Interviewer: The target is an OmpH family outer membrane protein from the Bacteroidota/Chlorobiota group.

Its sequence is: MKIFYRALFIFPVVFLCQYSANAQVNIGTVRFAEIVTEMPEYKTVESQVESAQKVYQDTIQRYQANLEQEMTTFRQQQGVYPPEKKVEEEQRINQLYQRALEYQNAHLGPGGTIAQYTQTLLQPLEKQVINAIRTVAQQKRLAIVFNEQGALYVDQSVDITLDVQLYLKNAR

The starting binder is: SSSRLARRVERFRRRSNRRLADLVTDFFRGRGAPEEQLTRRRRLLLSGEIPAAQQAVRELVEARRQ

Predicted starting complex, target first:
Amino acid sequence: MKIFYRALFIFPVVFLCQYSANAQVNIGTVRFAEIVTEMPEYKTVESQVESAQKVYQDTIQRYQANLEQEMTTFRQQQGVYPPEKKVEEEQRINQLYQRALEYQNAHLGPGGTIAQYTQTLLQPLEKQVINAIRTVAQQKRLAIVFNEQGALYVDQSVDITLDVQLYLKNAR
Amino acid sequence: SSSRLARRVERFRRRSNRRLADLVTDFFRGRGAPEEQLTRRRRLLLSGEIPAAQQAVRELVEARRQ
């Protein structure tokens, strides 16, 4: 009878230790850019940005052609220019060059018109994806979801990209 | 998400910078500009240092007034 009491008290302690040994992973990852770029609305954004880019690209090419033509005219006519006229024409050619660089930087440079336009068009798509990620994460009881682009290694078991894509498809 | 669209703009910018650099370098070389100034200006433009590249060209033009 005494040995039986000791064995009975030991069993519950071992059982509780077994339950506490399990860790759980409640982290997810997504391929955020892939989700955005595969949305049907992304094709419209791509087309709009490409059309706007072409307007500025064509204008820049016209600046280049005009600059080249003015340089050719200068080379052909400089022999009859007084020295002050040569300097004035060199300054005018430099002003055309400066204008071409300023135009390119303002519209196609970092933080320029096209960069801002692209972000404005992408922002509502990105918001939809973030909302979808939130919903899927809540359904799966995930504490955090990382963008895979910044990760050095991702186990496929934590990747919810397809779940988010399916959610977006069904929410249409 | 925007990296593909940004890459296309960057490719055009690099090609455009190279063309502008070639045009201006050839023009001022024909005007007798020192090769050191031409090389500096070309490097600034191709590295994306646009304000410095613009200043280098303005200095070249001003130096020729003297």
């Amino acid at each position: 009878m005494k040995i039986f009491y000791r064995a009975l008290f030991i069993f519950p302690v071992v059982f509780l230790c077994q339950y506490s040994a399990n860790a759980q992973v409640n982290i997810g990852t997504v391929r955020f850019a892939e989700i955005v770029t595969e949305m049907p609305e992304y094709k419209t954004v791509e087309s709009q940005v490409e059309s706007a880019q072409k307007v500025y690209q064509d204008t820049i090419q016209r600046y280049q052609a005009n600059l080249e033509q003015e340089m050719t005219t200068f080379r052909q006519q400089q022999g009859v220019y007084p020295p002050e006229k040569k300097v004035e024409e060199e300054q005018r050619i430099n002003q055309l060059y400066q204008r071409a660089l300023e135009y390119q930087n303002a519209h196609l440079g970092p933080g320029g018109t096209i960069a801002q336009y692209t972000q404005t068009l992408l922002q509502p798509l990105e918001k939809q994806v973030i909302n979808a990620i939130r919903t899927v994460a809540q359904q799966k009881r995930l504490a955090i979801v990382f963008n895979e682009q910044g990760a050095l290694y991702v186990d496929q078991s934590v990747d919810i990209t397809l779940d988010v894509q399916l959610y977006l498809k069904n929410a249409r | 998400s925007s990296s593909r669209l940004a890459r296309r703009v960057e490719r055009f910018r690099r090609r455009s910078n190279r063309r502008l650099a070639d045009l201006v370098t050839d023009f001022f070389r024909g005007r007798g500009a020192p090769e050191e100034q031409l090389t500096r200006r070309r490097r600034l433009l191709l590295s994306g240092e646009i304000p410095a590249a613009q200043q280098a060209v303005r200095e070249l033009v001003e130096a020729r007034r003297q």

All structures here are computed, so every effect on binding is a prediction rather than a measurement.

What happens when the binder takes p.Leu23Asn in helix 1 and p.Arg65Lys in its tail?

Designer: The mutant ranks worse than the start. Asn23 still lies against the target's Glu68 and Met71, adding a hydrogen bond to Glu68. Lys65 gives up arginine's contact with target Val87 and its hydrogen bond to Gln91. Either those losses or a polar group beside methionine could be responsible.

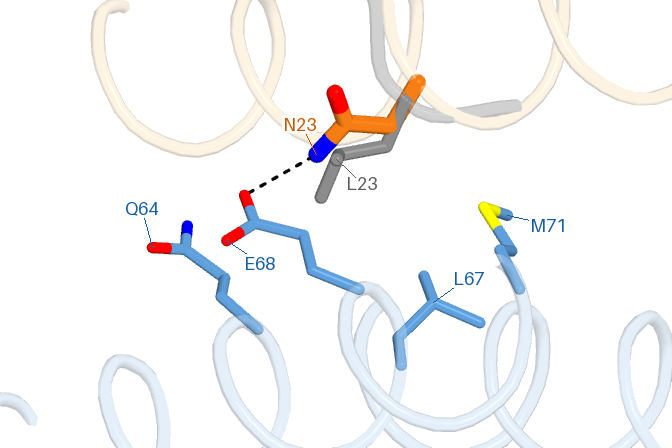
The change p.Leu23Asn, with the old side chain gray, the new one orange, and target Gln64, Leu67, Glu68 and Met71 blue. These views use one predicted model apiece and draw its polar contacts as dashes; only those that persist from model to model count as bonds in the text.

Interviewer: What about p.Leu5Val with p.Leu23Val, both in helix 1?

Designer: Together they are predicted to destabilize the complex. Both valines keep the leucines' partners, and Val5 adds target Thr118, but binder Arg8 swaps its salt bridge from target Glu50 to Glu46. Valine is shorter than leucine and less suited to helices, which may contribute.

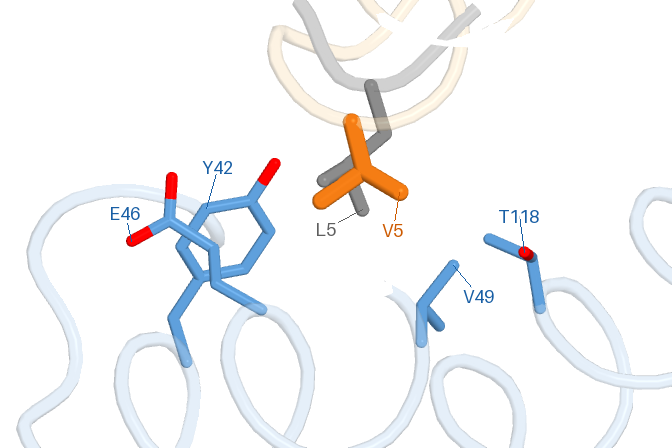
The change p.Leu5Val beside target Tyr42, Glu46, Val49 and Thr118.

Interviewer: And p.Arg19Trp, on the same helix?

Designer: It ranks worse. Tryptophan rests against the target's Gln64 and Glu68 but cannot make arginine's salt bridge to Glu68. A positive charge seems more useful here than a broad ring.

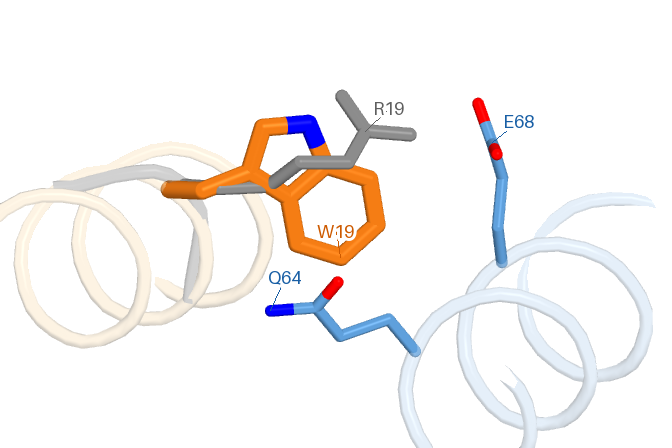
The change p.Arg19Trp with target Gln64 and Glu68.

Interviewer: How do p.Arg13Ala and p.Ser16Arg fare, a helical turn apart?

Designer: They rank far worse, and the binder cannot be placed reliably on the target. Originally, Arg13 leans on target Leu108 and Gly109, while Ser16 hydrogen-bonds to target Gln64 and Gln104. Lost packing or crowding is plausible, but I cannot separate them.

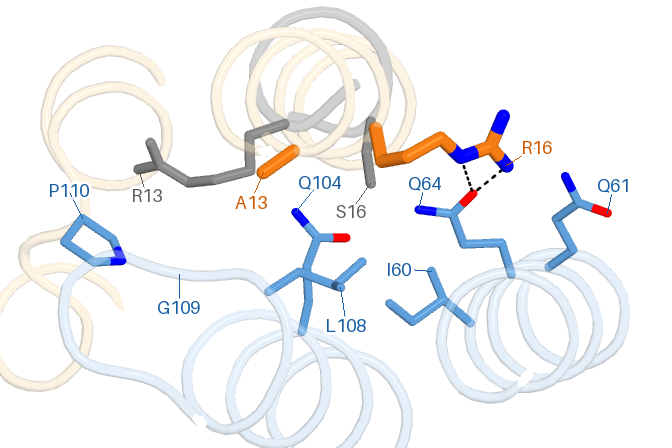
The changes p.Arg13Ala and p.Ser16Arg near target Gln64, Gln104, Leu108 and Gly109.

Interviewer: What does p.Leu23Val do alone?

Designer: It is predicted to destabilize the complex. Valine still meets target Glu68 and Met71, so its own contacts don't explain the result. Elsewhere, binder Leu20 leaves target Leu101, and binder Arg65 loses its hydrogen bond to target Gln91. Perhaps branching close to the backbone shifts the helix.

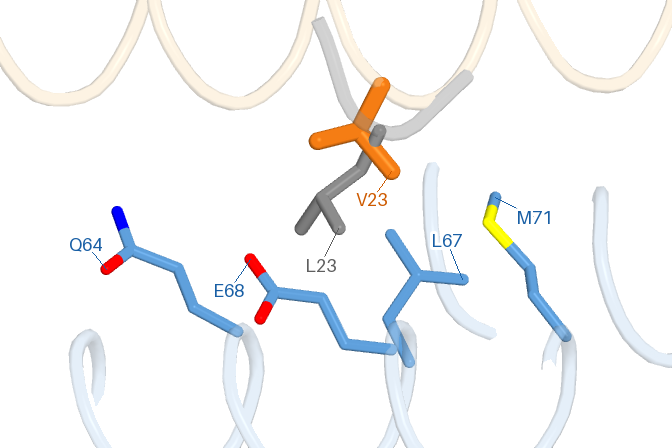
The change p.Leu23Val among target Gln64, Leu67, Glu68 and Met71.

Interviewer: Suppose the change is p.Arg13Tyr.

Designer: The ranking is essentially unchanged, so the starting design remains the current lead. Tyrosine keeps target Leu108 and Gly109, spreads onto Gln104, Asn105 and Pro110, and hydrogen-bonds to Asn105. Arginine's charge appears dispensable, and a wider footprint brings no clear gain.

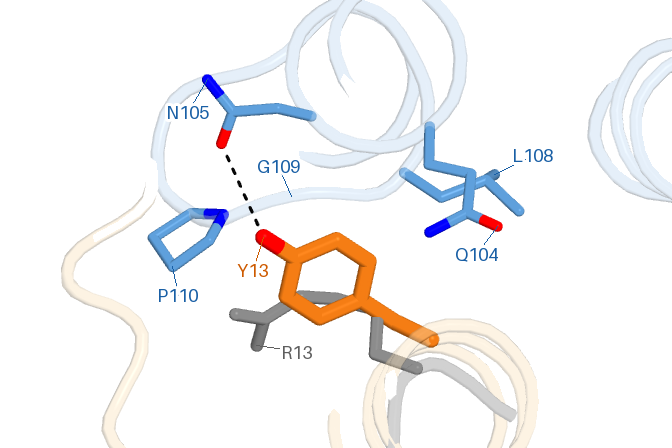
The change p.Arg13Tyr beside target Gln104, Asn105, Leu108, Gly109 and Pro110.

Interviewer: And next door, p.Phe12Gln?

Designer: That mutant ranks worse. The phenylalanine ring sits against target Gln57, Ile60 and Leu108, whereas glutamine only grazes Gln53 and Gln57. A polar amide is probably a poor cover for the nonpolar isoleucine and leucine.

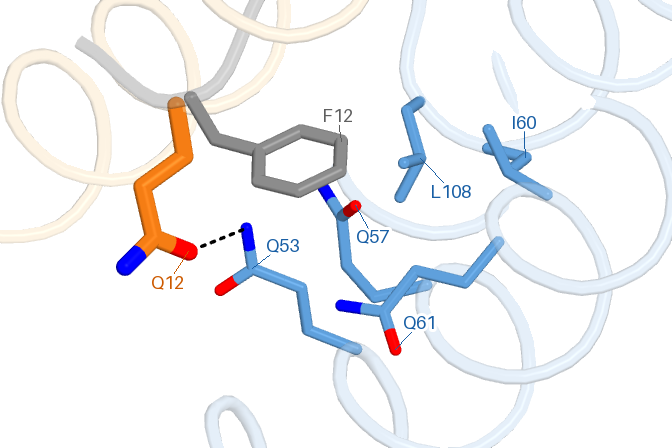
The change p.Phe12Gln with target Gln53, Gln57, Ile60 and Leu108.

Interviewer: What comes of p.Arg13Ser plus p.Glu62Met, the latter in helix 3?

Designer: The pair is predicted to destabilize the complex. Ser13 trades arginine's packing on target Leu108 and Gly109 for backbone-mediated hydrogen bonds with Gln104 and Leu108. Binder position 62 makes no lasting contact before or after. I suspect the lost packing, though either change could matter.

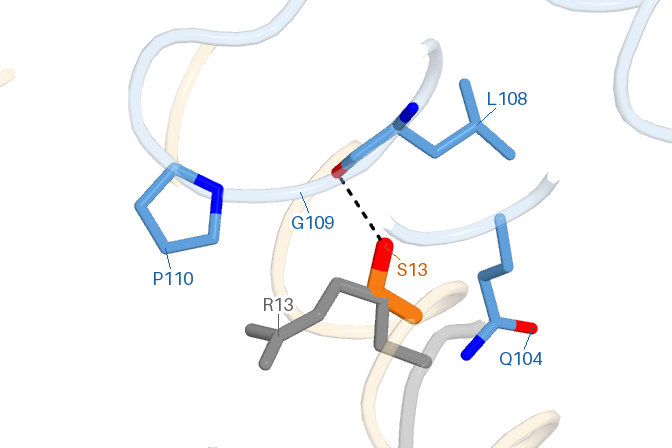
The change p.Arg13Ser near target Gln104, Leu108, Gly109 and Pro110.

Interviewer: Where does p.Phe12Ala land?

Designer: It ranks worse than the current lead. Alanine just brushes target Gln53 and Gln57, falling short of Ile60 and Leu108. Binder Val9 also leaves target Leu108, as it does with glutamine at 12, so the ring may help seat its neighbors.

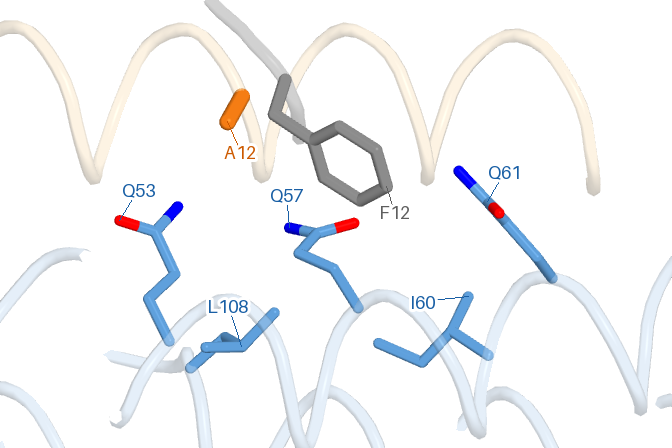
The change p.Phe12Ala beside target Gln53, Gln57, Ile60 and Leu108.

Interviewer: And p.Arg13Ala combined with p.Glu62Leu?

Designer: This combination is predicted to destabilize the complex greatly. Ala13 hardly reaches target Gln104 and Leu108, and binder Arg4 loses its salt bridge to target Glu46. Leu62 finds no consistent partner. That again suggests position 13 needs a sizeable side chain, although alanine never appears there alone.

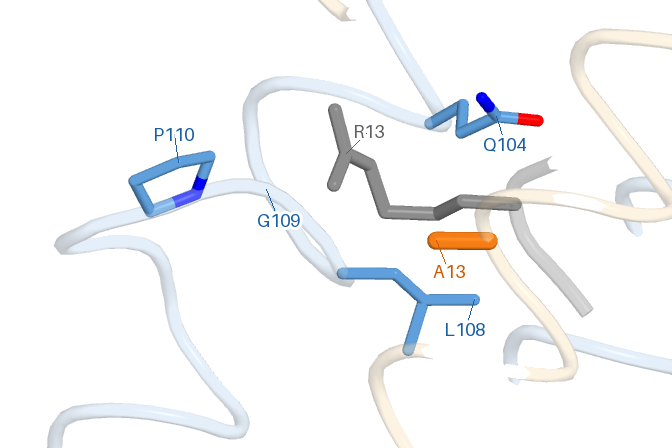
The change p.Arg13Ala with target Gln104, Leu108, Gly109 and Pro110.

Interviewer: What about p.Leu23His in helix 1 and p.Val61His in helix 3?

Designer: The mutant ranks far worse, with no trustworthy bound arrangement. In the current lead, Leu23 touches target Glu68 and Met71, and Val61 touches target Gln91 and Asn94. Polar rings may fit these spots poorly, but the blame cannot be divided.

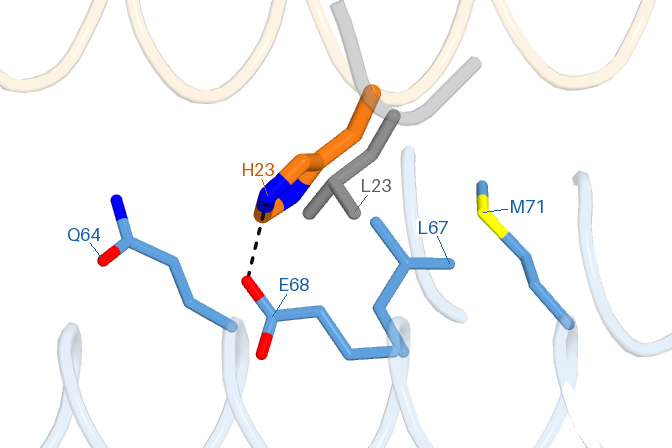
The change p.Leu23His among target Gln64, Leu67, Glu68 and Met71.

Interviewer: How does p.Leu20Phe, in helix 1, compare?

Designer: It is predicted to stabilize the complex and becomes the current lead. Phenylalanine keeps leucine's contacts with target Gln64, Tyr97, Ala100 and Leu101, and also reaches Ile60 and Leu67. The larger ring apparently fills this mostly hydrophobic space between target helices more completely.

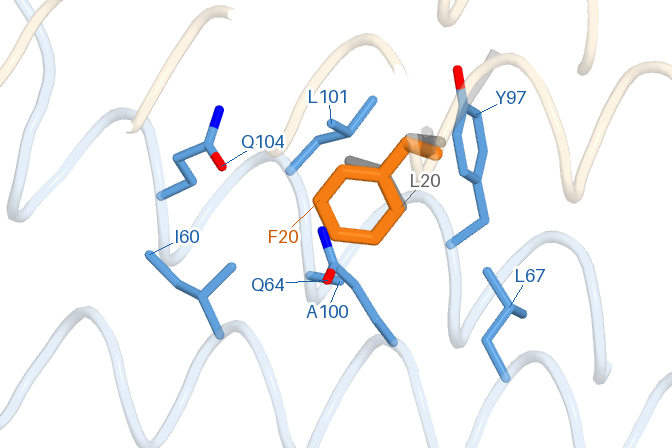
The change p.Leu20Phe amid target Ile60, Gln64, Leu67, Tyr97, Ala100 and Leu101.

Interviewer: With binder Phe20 carried forward, what does p.Phe12Glu do?

Designer: It ranks far worse. Glutamate retains target Gln57 but loses Ile60 and Leu108, and binder Val9 and Arg13 slip off target Leu108 and Gly109, respectively. Replacing a ring with a charge beside nonpolar surface is likely costly.

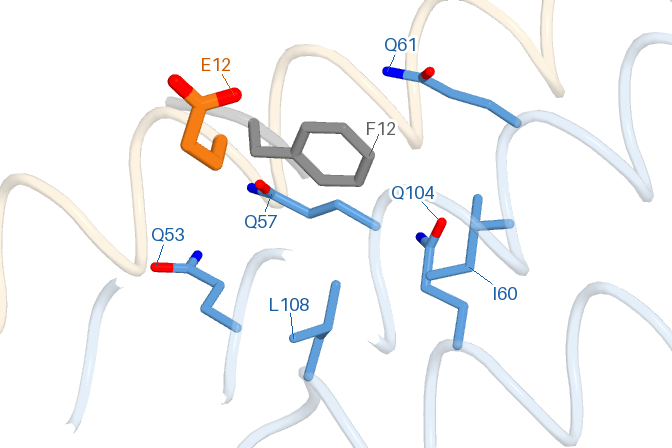
The change p.Phe12Glu near target Gln57, Ile60 and Leu108.

Interviewer: And p.Ser2Ala, at the start of helix 1, together with p.Phe12Glu?

Designer: They are predicted to destabilize the complex severely. Binder residue 2 only skims target Leu122 in either form. Glu12 now rests on target Gln53, with all the ring's contacts gone. Since p.Phe12Glu alone also ranks far worse, it is probably the cause.

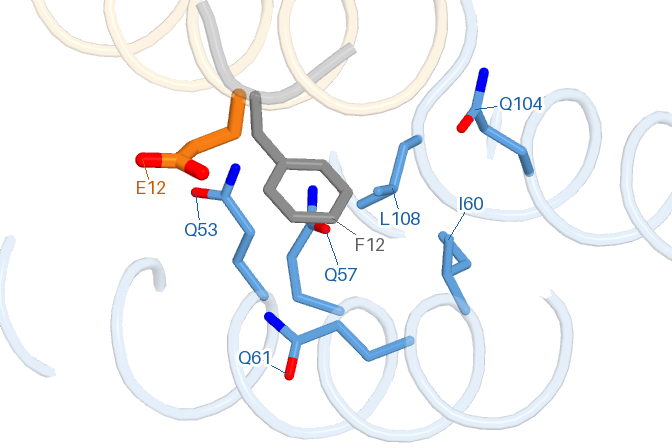
The change p.Phe12Glu beside target Gln53, Gln57, Ile60 and Leu108.

Interviewer: What follows from p.Arg19Lys in helix 1 and p.Arg64Lys in helix 3?

Designer: The mutant ranks about level, and neither change is kept. Lys19 preserves the contact with target Gln64 and the salt bridge to Glu68, consistent with charge being what matters there. Lys64 loses the salt bridge to target Glu90, with no evident net cost to the mutant.

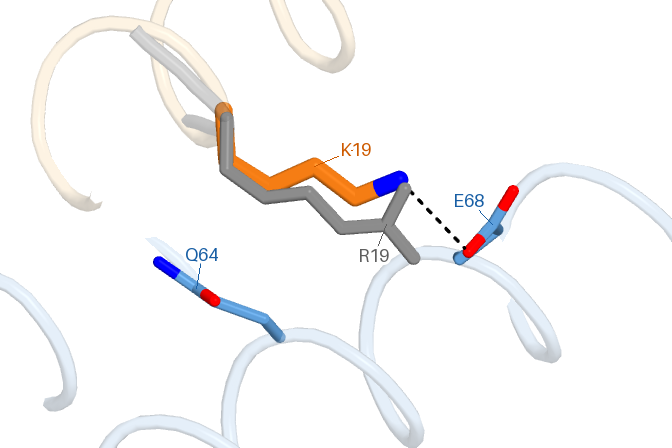
The change p.Arg19Lys with target Gln64 and Glu68.

Interviewer: How about p.Ser1Gly at the binder's tip, with p.Phe20Asp?

Designer: That ranks far worse, and no dependable complex emerges. Ser1 has only a glancing contact with target Leu122, while Phe20 is surrounded by target residues including Ile60, Leu67 and Tyr97. A short, charged aspartate in that pocket is the likelier problem, though it isn't isolated.

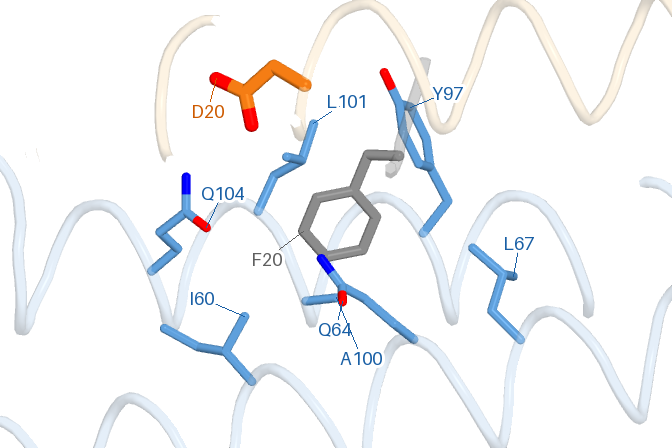
The change p.Phe20Asp, laid onto the earlier design's pose, amid target Ile60, Leu67, Tyr97 and Leu101.

Interviewer: And p.Val9Leu in helix 1 with p.Arg41Tyr in helix 2?

Designer: This mutant ranks far better and becomes the current lead. Leu9 keeps valine's contacts with target Gln53 and Leu108 and adds Ile114. Arg41 has no regular partner, but Tyr41 lies against target Tyr97 and hydrogen-bonds to it. Both plausibly bury more nonpolar surface, so neither gets sole credit. The gain comes even though binder Leu23 leaves target Met71 and binder Arg64 loses its salt bridge.

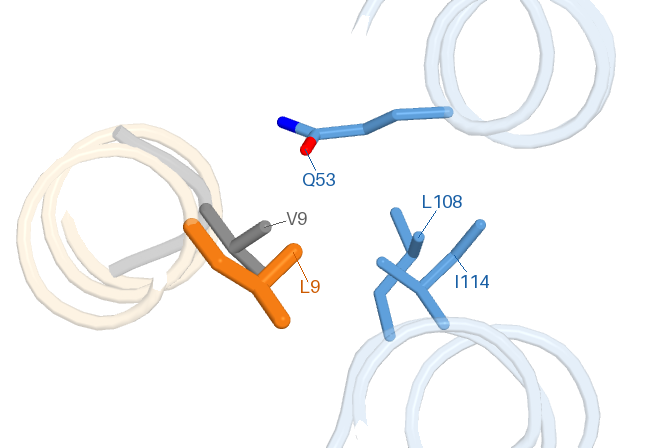
The change p.Val9Leu beside target Gln53, Leu108 and Ile114.

Interviewer: On that background, what does p.Ser16Lys give?

Designer: It ranks about the same, so serine stays. Lysine exchanges side-chain hydrogen bonds to target Gln64 and Gln104 for packing against Ile60 and Gln64. Meanwhile, binder Phe12 and Phe20 lose touch with target Ile60, so the gains and losses may cancel.

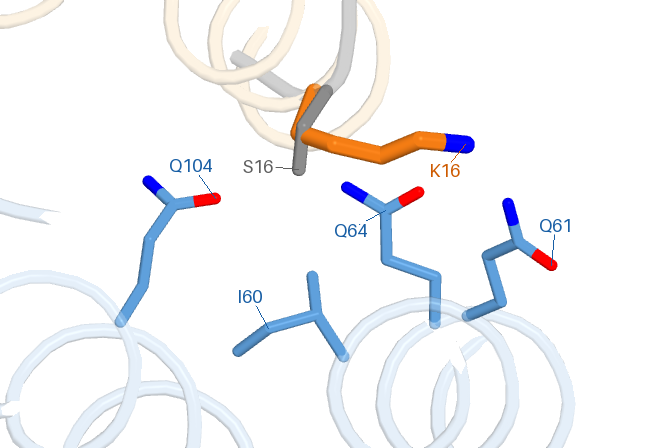
The change p.Ser16Lys near target Ile60, Gln61, Gln64 and Gln104.

Interviewer: Which design is best overall?

Designer: The one carrying p.Val9Leu, p.Leu20Phe and p.Arg41Tyr. It ranks far better than the start, and its interface is predicted with confidence.

Its sequence is: SSSRLARRLERFRRRSNRRFADLVTDFFRGRGAPEEQLTRYRRLLLSGEIPAAQQAVRELVEARRQ

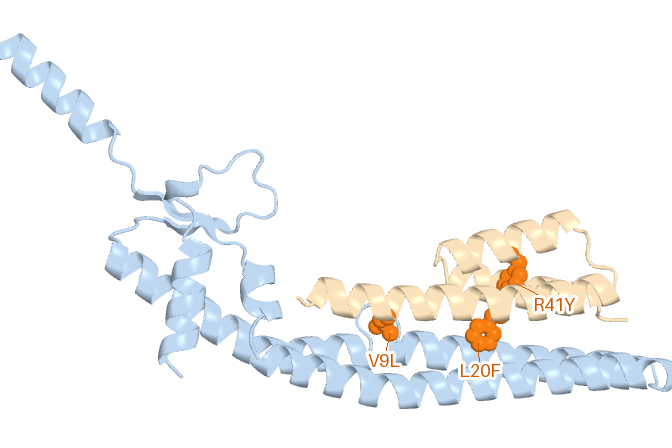
The whole final complex, with the target pale blue, the binder pale orange, and the side chains from p.Val9Leu, p.Leu20Phe and p.Arg41Tyr as orange spheres.

Interviewer: So what does this target want from a binder?

Designer: The predictions favor large hydrophobic side chains along binder helix 1. Phe12 covers target Ile60 and Leu108, and Phe20 fills the pocket lined by target Ile60, Leu67, Tyr97 and Leu101. As a pair, they also favor binder Leu9, spanning target Leu108 and Ile114, and binder Tyr41, which brings helix 2 onto target Tyr97.

Around that core, they favor leucine at binder position 23, arginine or lysine at 19 facing target Glu68, and probably something large at 13, where arginine and tyrosine both serve. Position 16 accepts serine or lysine. Binder Phe27, Gln54 and Val57 also sit in the modeled interface, but no mutant probes them.

The predictions disfavor small, polar or acidic residues at binder position 12, tryptophan at 19 and valine at 23. Paired changes also argue, less directly, against aspartate at 20, short residues at 13, and histidines at 23 and 61. Extra contacts alone don't ensure a better ranking. The favored designs cover more of the target's nonpolar surface while keeping the core packing in place.